The nanobody covers a greasy patch on the target where several helices meet a connecting loop. Phenylalanine and leucine side chains form most of this surface, acidic residues line one edge, and the loop adds a lysine, prolines and exposed backbone. The target is an HhH-GPD domain-containing protein, a member of a fold family best known for DNA repair glycosylases. The structures and binding effects described here are all computed, and however plausible they look, none has been measured.

Target sequence: MLHWFSVDHNDFTKMAAKYGPKLRSALLALPGVGEETADSLLVYVFDQPAFIADKYARNLFSFLGYRRIDTYAKLKRRIKLPANFDDRDAQEFHGLIDEFGKQCKTREQFQKSFLASFSLKNSD
Starting nanobody sequence: DVQLQESGGGLVQAGGSLRLSCAASGSPIGGIAAGWWRQAPGKEREFVARILLGVSTNLADSVKGRFTISIDSAENTLALQMNRLKPEDTAVYYCFASLFGDYWGQGTQVTVSS

Predicted starting complex, target first:
């Protein structure tokens, strides 16, 4: 049995080395792999930092005052992970956004949260 | 425009403490990520500590248990409390914030004498 997602961890390391900066594009070329899935694979399977601009992230950044971020691609272009992030930092960032999104679903709830103090002054 | 200004560096004896501060203008400092890096003479700049979304902290293994990072949102400042300082902590310490891109302060010198 040969499958692109073989469980041999050396296969994942070899694939990352083979594609280098083109790994994301290679993942997107796979059937059934959209942008969120590709970025999730980068972070959780290929041990590479990536921003996962999922619905929870779009909601959080909208509450913080970011505008024109209503699609995955729009938010992905706006948010740049710090240059010093590694994969574990990216995983934690994704998890924090998800935990916040589970607990804070409305603007009213956001305004009562500690995160409201970090809102953008100029909505940009 | 975002600007970051460090303060609190200086000379301290081994075992002593210092508190670094970073004041931000132009944007809230804790919006995405904020933290500290340092660069010792002849070495690459290295990670020290960061806060994600104003709540989750991560510190380099070499400073865990000795350094504490925090944000004062009322003053819009990022702080690094450095305890039990060692000569190997001697470096220029840089504040950073990540918003629409990476922003860095000018650095503040910390010198730990034996």

Residues are numbered sequentially along each chain shown, so nanobody positions do not follow antibody numbering schemes. In the starting design, CDR2 does much of the work. Its Leu52 and Leu53 lie against target Phe85, Phe93 and Leu96, while Arg50 forms a salt bridge with target Asp89. In CDR3, Phe100 sits among target Tyr66, Arg78 and Leu120, and Phe96 rests on Pro82 and Asn84. CDR1 contributes Pro28 and Ile32, and framework Trp37 touches Asn84. This design is the first parent.

The first mutation is Leu53Phe, in CDR2, and the mutant is a poorer predicted binder than the parent. Leu53 packs against target Phe93 and Leu96; the model gives the new phenylalanine no reliable position. The larger aromatic side chain probably does not fit well where leucine did. The parent is retained.

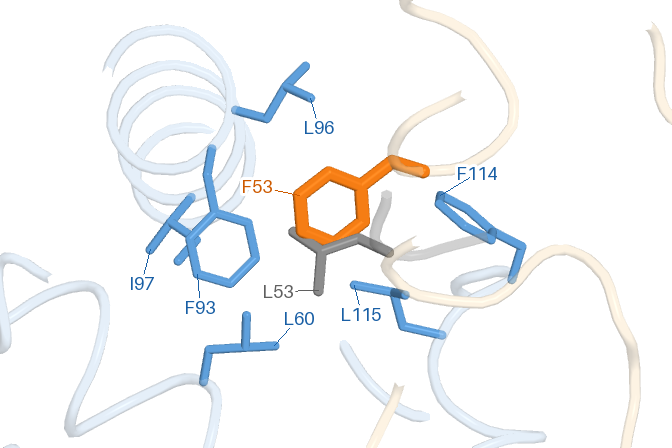
Leu53Phe in CDR2, with the old side chain in gray, the new one in orange and target residues Leu60, Phe93, Leu96, Ile97, Phe114 and Leu115 in blue. In every panel, a dashed line is a polar contact in that particular model; some don't hold up in repeat predictions, and the text doesn't count them.

Asp102Tyr, in CDR3, gives a mutant predicted to bind about as well as the parent. The aspartate side chain hydrogen-bonds to the backbone of target Ala83. Tyrosine instead hydrogen-bonds to the backbone of Leu81 and lies against Lys80 and Leu81. One polar contact replaces another, which may be why the prediction hardly moves. The parent stays.

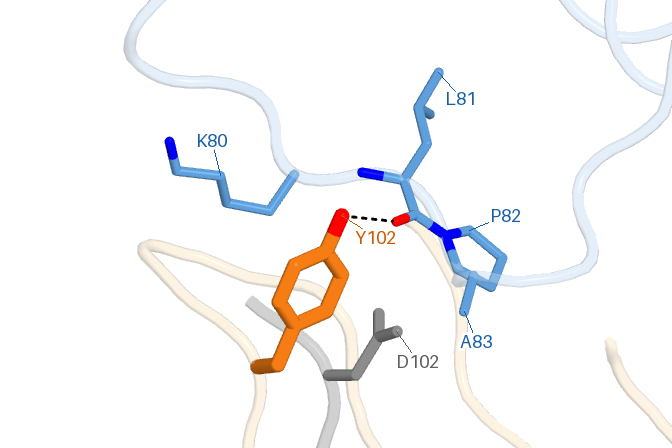
Asp102Tyr in CDR3, beside target residues Lys80, Leu81, Pro82 and Ala83.

Leu99Met, also in CDR3, leaves predicted binding essentially unchanged. Leucine makes only slight contact with target Tyr66, and methionine does the same. Both side chains are nonpolar and similar in size, so a neutral result is unsurprising. The parent is unchanged.

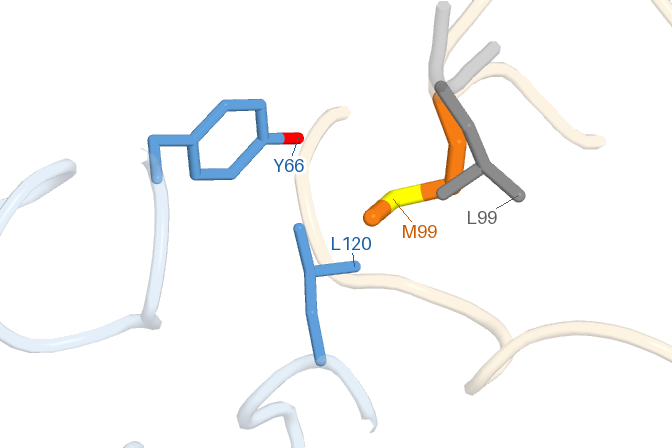
Leu99Met in CDR3, near target residues Tyr66 and Leu120.

With Leu53Thr the work returns to CDR2, and this mutant is a much poorer predicted binder. Leucine's packing on target Phe93 and Leu96 gives way to a threonine whose position the model cannot settle. Threonine is smaller and carries a hydroxyl, so it likely offers this greasy surface too little. The parent is kept.

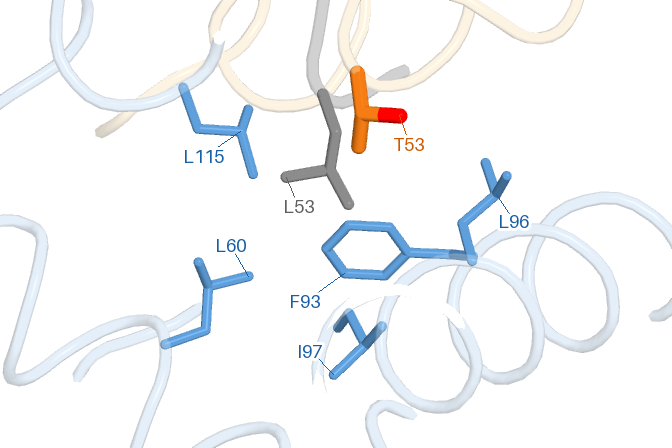
Leu53Thr in CDR2, facing target residues Leu60, Phe93, Leu96, Ile97 and Leu115.

Next door, Leu52Phe is predicted to weaken binding. In the parent, Leu52 packs against target Phe85, Glu92 and Leu96, bridging greasy and acidic neighbors. The phenylalanine has no dependable placement in the model, and its extra bulk is a likely reason. The mutation is not carried forward.

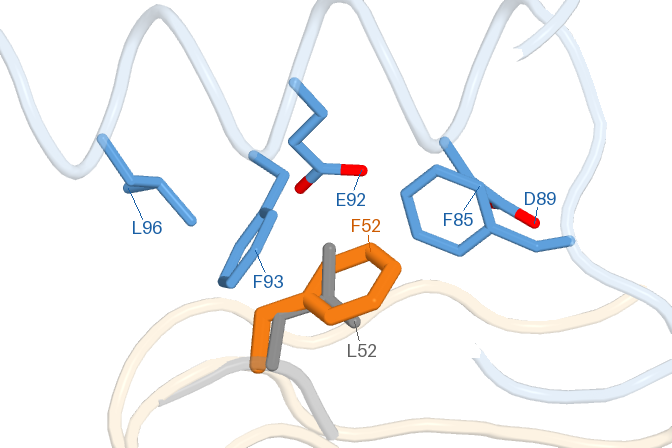
Leu52Phe in CDR2, with target residues Phe85, Asp89, Glu92, Phe93 and Leu96.

Phe96Leu, in CDR3, yields a better predicted binder. Phe96 packs on target Pro82 and Asn84, whereas the leucine only grazes Ala83, so the gain does not come from its own contacts. Neighbors do more: Ala33 now reaches Pro82, Trp37 reaches Ala83 and Phe47 reaches Asn84. The smaller side chain may make room for them. This mutant becomes the parent.

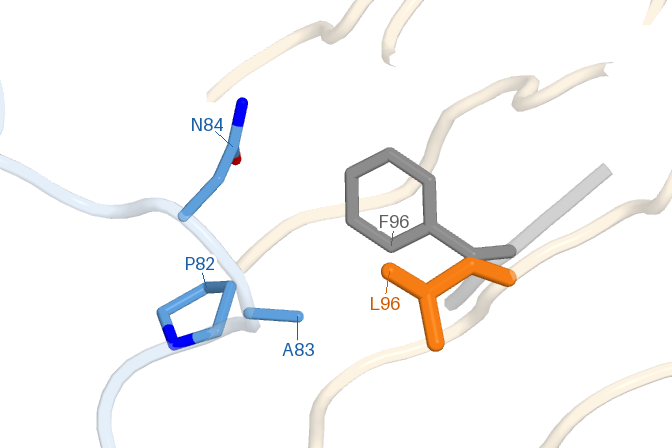
Phe96Leu in CDR3, close to target residues Pro82, Ala83 and Asn84.

Gly31Ile, in CDR1, produces a mutant about level with the new parent in predicted binding. Glycine has little contact with target Leu64 and Phe118, while isoleucine packs on both. At the same time, Trp37 loses Ala83 and Phe47 loses Asn84. The added greasy contact may simply be offset by those losses. The parent stays as it is.

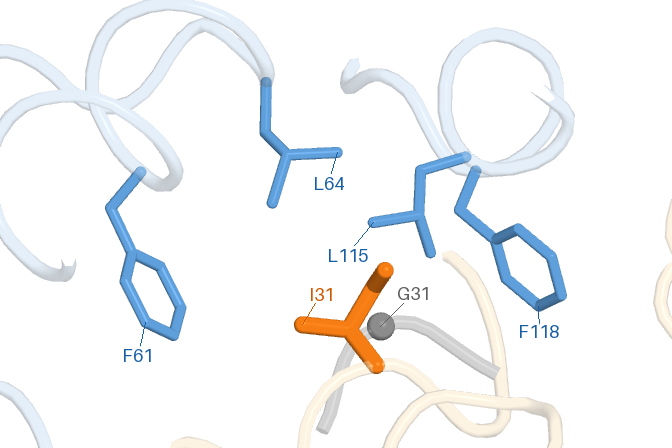
Gly31Ile in CDR1, near target residues Phe61, Leu64, Leu115 and Phe118.

Asn58Lys, at the far end of CDR2, is predicted to strengthen binding. Asparagine only brushes target Asp89; lysine forms a salt bridge with it. Arg50 also gains a salt bridge with target Glu92, although it gives up its packing on Phe85, and Trp37 and Phe47 lose their contacts with the loop. Positive charge facing an acidic edge is the likeliest source of the benefit. The mutant is the parent from here on, carrying both Leu96 and Lys58.

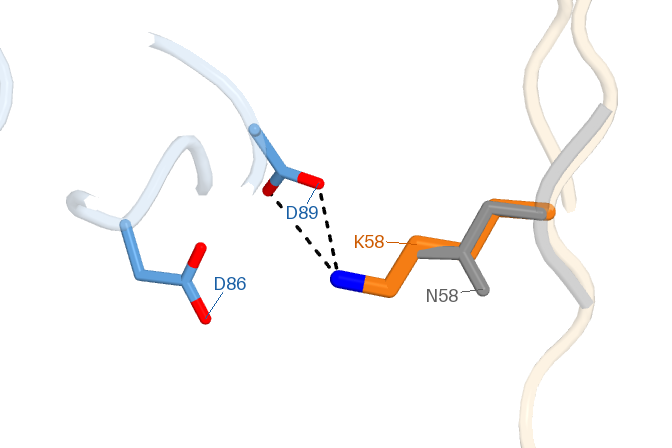
Asn58Lys in CDR2, facing target residues Asp86 and Asp89.

Ser98Asp, in CDR3, makes a much poorer predicted binder. The serine packs on target Pro82, but the aspartate merely skims Tyr66, and Ile32 loses its contact with Ile79. Target Lys80 is nearby, yet the model shows no salt bridge to it. A charged side chain left without a partner is a plausible cost, though these contacts alone do not account for so large a drop. The parent is kept.

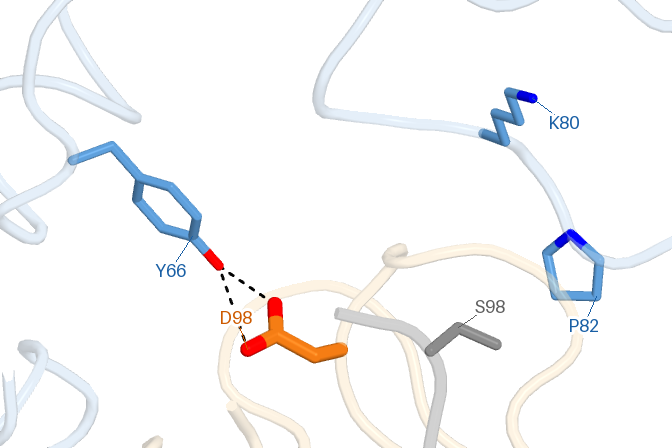
Ser98Asp in CDR3, near target residues Tyr66, Lys80 and Pro82.

Pro28Val, in CDR1, has almost no effect on predicted binding. Proline packs on target Phe118 and Leu120, and valine keeps no lasting contact with the target. Elsewhere Ile32 picks up Leu64, Leu53 picks up Ile97 and Leu99 picks up Ile79, which may compensate. The parent remains.

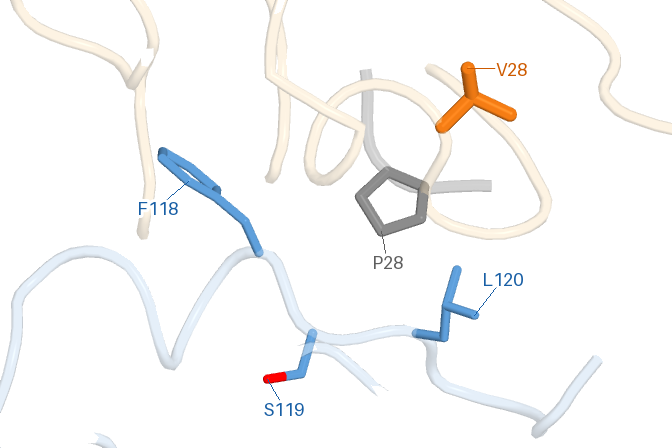
Pro28Val in CDR1, beside target residues Phe118, Ser119 and Leu120.

Ser56Tyr, in CDR2, results in a better predicted binder than the parent. Serine hydrogen-bonds to target Glu92. Tyrosine hydrogen-bonds to Asp89 instead, and packs on both Asp89 and Glu92. Ile32 loses its contacts with Phe61, Ile79 and Phe93, so the mutation has a price. A larger side chain that is still polar probably suits this acidic edge by combining contact area with a hydrogen bond. The mutant becomes the parent, now with Leu96, Lys58 and Tyr56.

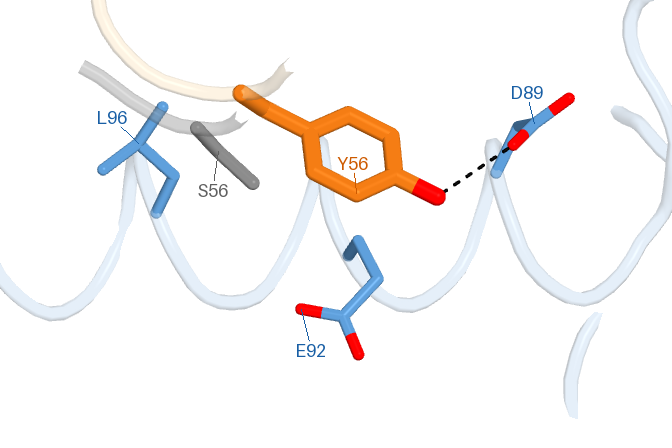
Ser56Tyr in CDR2, against target residues Asp89, Glu92 and Leu96.

Leu53Phe is now tried again in this changed background, and the mutant is a much poorer predicted binder. Leu53 packs only on target Phe93 here, while the phenylalanine touches Leu60, Phe93, Leu96, Ile97, Phe100 and Leu115, all on the target. More contact thus comes with a worse prediction. Binder Phe100 loses target Leu75 and binder Asp102 loses target Lys80, so the bulkier ring may be accommodated at the expense of CDR3. The parent holds.

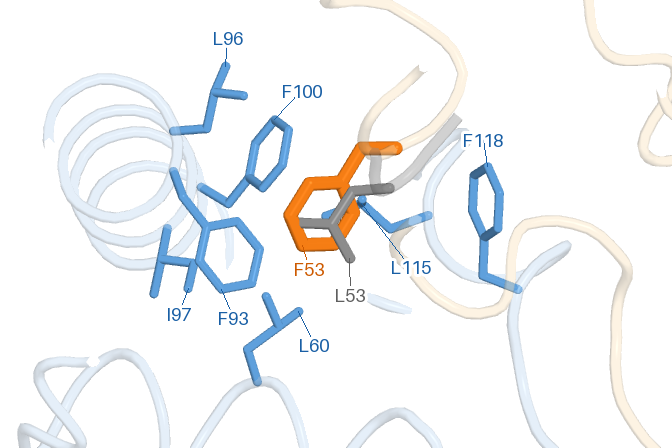
Leu53Phe in the newer background, with target residues Leu60, Phe93, Leu96, Ile97, Phe100, Leu115 and Phe118.

Ala33Gly, in CDR1, is predicted to weaken binding greatly. Alanine has only light contact with target Pro82, and glycine has no stable contact at all. Binder Phe100 also loses target Phe61 and Leu75, and Leu99 loses Ile79. Removing one methyl group is a small change in size, and the direct contact lost is too slight to explain the scale of the effect. The parent is unchanged.

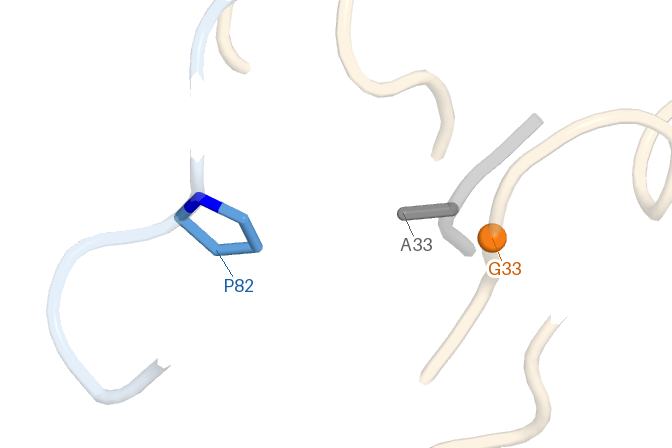
Ala33Gly in CDR1, near target residue Pro82.

Leu53Ser leaves a much poorer predicted binder. Leucine's packing on target Phe93 is replaced by a serine with no well-defined position. As with threonine, a small polar side chain probably cannot replace leucine's greasy surface. The mutation is dropped.

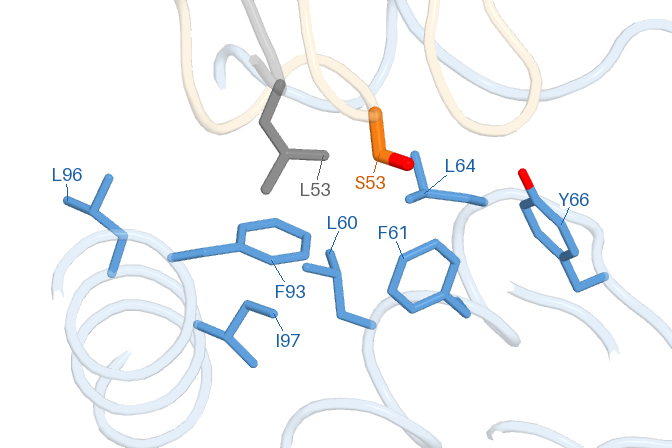
Leu53Ser in CDR2, near target residues Leu60, Phe61, Leu64, Tyr66, Phe93, Leu96 and Ile97.

Phe100Tyr, in CDR3, costs the mutant a great deal of predicted binding. In the parent, Phe100 packs on target Phe61, Tyr66, Leu75, Arg78 and Ile79; tyrosine keeps Tyr66, gains Leu120 and loses the rest. Neighboring Leu99 also loses its backbone-to-backbone hydrogen bond with Lys80. The added hydroxyl is probably unwelcome in so greasy a setting. The parent stays in place.

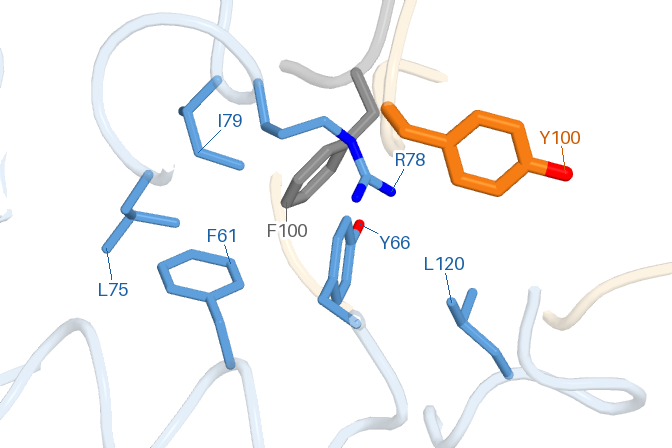
Phe100Tyr in CDR3, among target residues Phe61, Tyr66, Leu75, Arg78, Ile79 and Leu120.

Phe100Ile tests the same position without an aromatic ring, and it too is a poorer predicted binder, though the drop is less severe than with tyrosine. Isoleucine still packs on target Phe61, Tyr66 and Ile79 but no longer on Leu75 or Arg78. Its smaller, nonaromatic side chain likely fills the site less completely. The parent is retained.

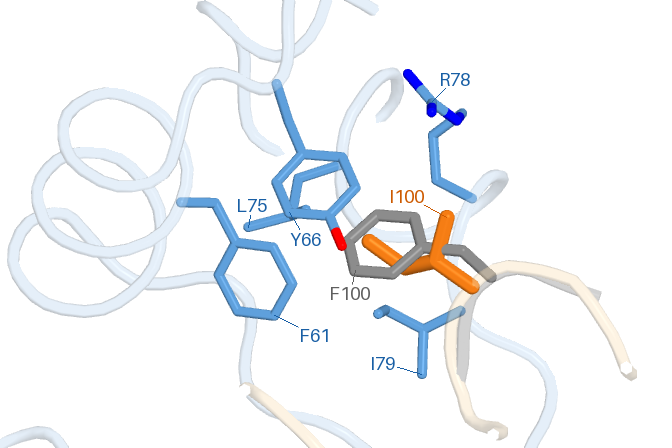
Phe100Ile in CDR3, among target residues Phe61, Tyr66, Leu75, Arg78 and Ile79.

Leu52Arg, in CDR2, gives a far poorer predicted binder. Leucine packs on target Phe85 and Phe93, and the arginine that replaces it cannot be placed with confidence. Asp89 and Glu92 are close by, but their negative charge evidently does not rescue the mutant in the prediction. The likely cost is a charged side chain where a greasy one was needed. The parent is kept.

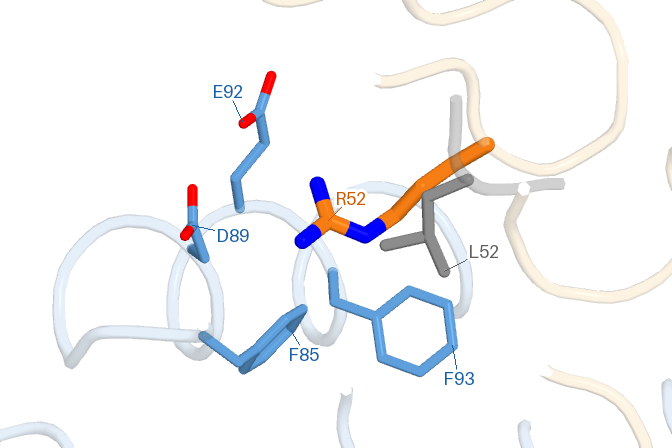
Leu52Arg in CDR2, with target residues Phe85, Asp89, Glu92 and Phe93.

The overall best design is therefore the parent carrying Phe96Leu, Asn58Lys and Ser56Tyr, and it is a far better predicted binder than the starting nanobody.

Final nanobody sequence: DVQLQESGGGLVQAGGSLRLSCAASGSPIGGIAAGWWRQAPGKEREFVARILLGVYTKLADSVKGRFTISIDSAENTLALQMNRLKPEDTAVYYCLASLFGDYWGQGTQVTVSS

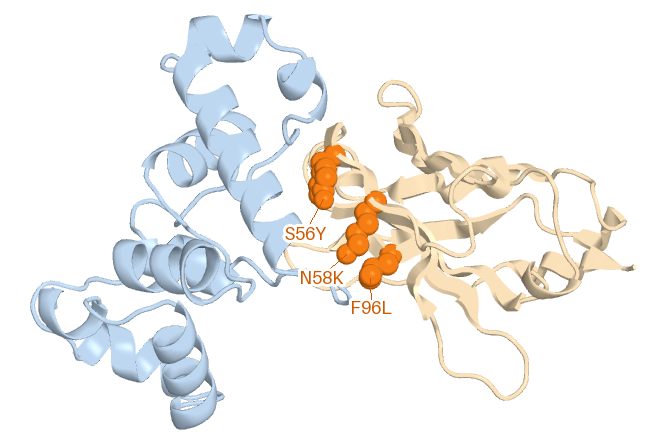
The whole final complex, with the target in pale blue, the nanobody in pale orange and the side chains that differ from the start shown as orange spheres.

In this final model, Lys58 forms salt bridges with target Asp86 and Asp89, Arg50 forms one with Asp89, and Tyr56 lies along Asp89 and Glu92. On the other side of the interface, Asp102 pairs with target Lys80.

What the predictions favor for this target is a greasy core with matched charge at its edges. Positions 52 and 53 call for leucine: phenylalanine is disfavored at both, as are arginine at 52 and threonine or serine at 53. Position 100 calls for phenylalanine, since tyrosine adds polarity and isoleucine lacks the ring, and both are predicted to bind less well. Facing the target's acidic edge, lysine at 58 and tyrosine at 56 are each favored over the smaller residues they replace. At 96, leucine is preferred to phenylalanine, apparently through its neighbors rather than its own contacts.

Two positions deserve caution because the reasons are less clear. Alanine at 33 is favored over glycine, and serine at 98 over aspartate, by more than their contacts would suggest. Positions 28, 31, 99 and 102 tolerate the single substitutions tried, each in the background of its time, so they offer some freedom but no demonstrated gain. The things to avoid are polar or charged side chains in the greasy core, extra bulk at the two CDR2 leucines, and the assumption that more contacts mean better binding: phenylalanine at 53 touches more of the target and is still predicted to do much worse.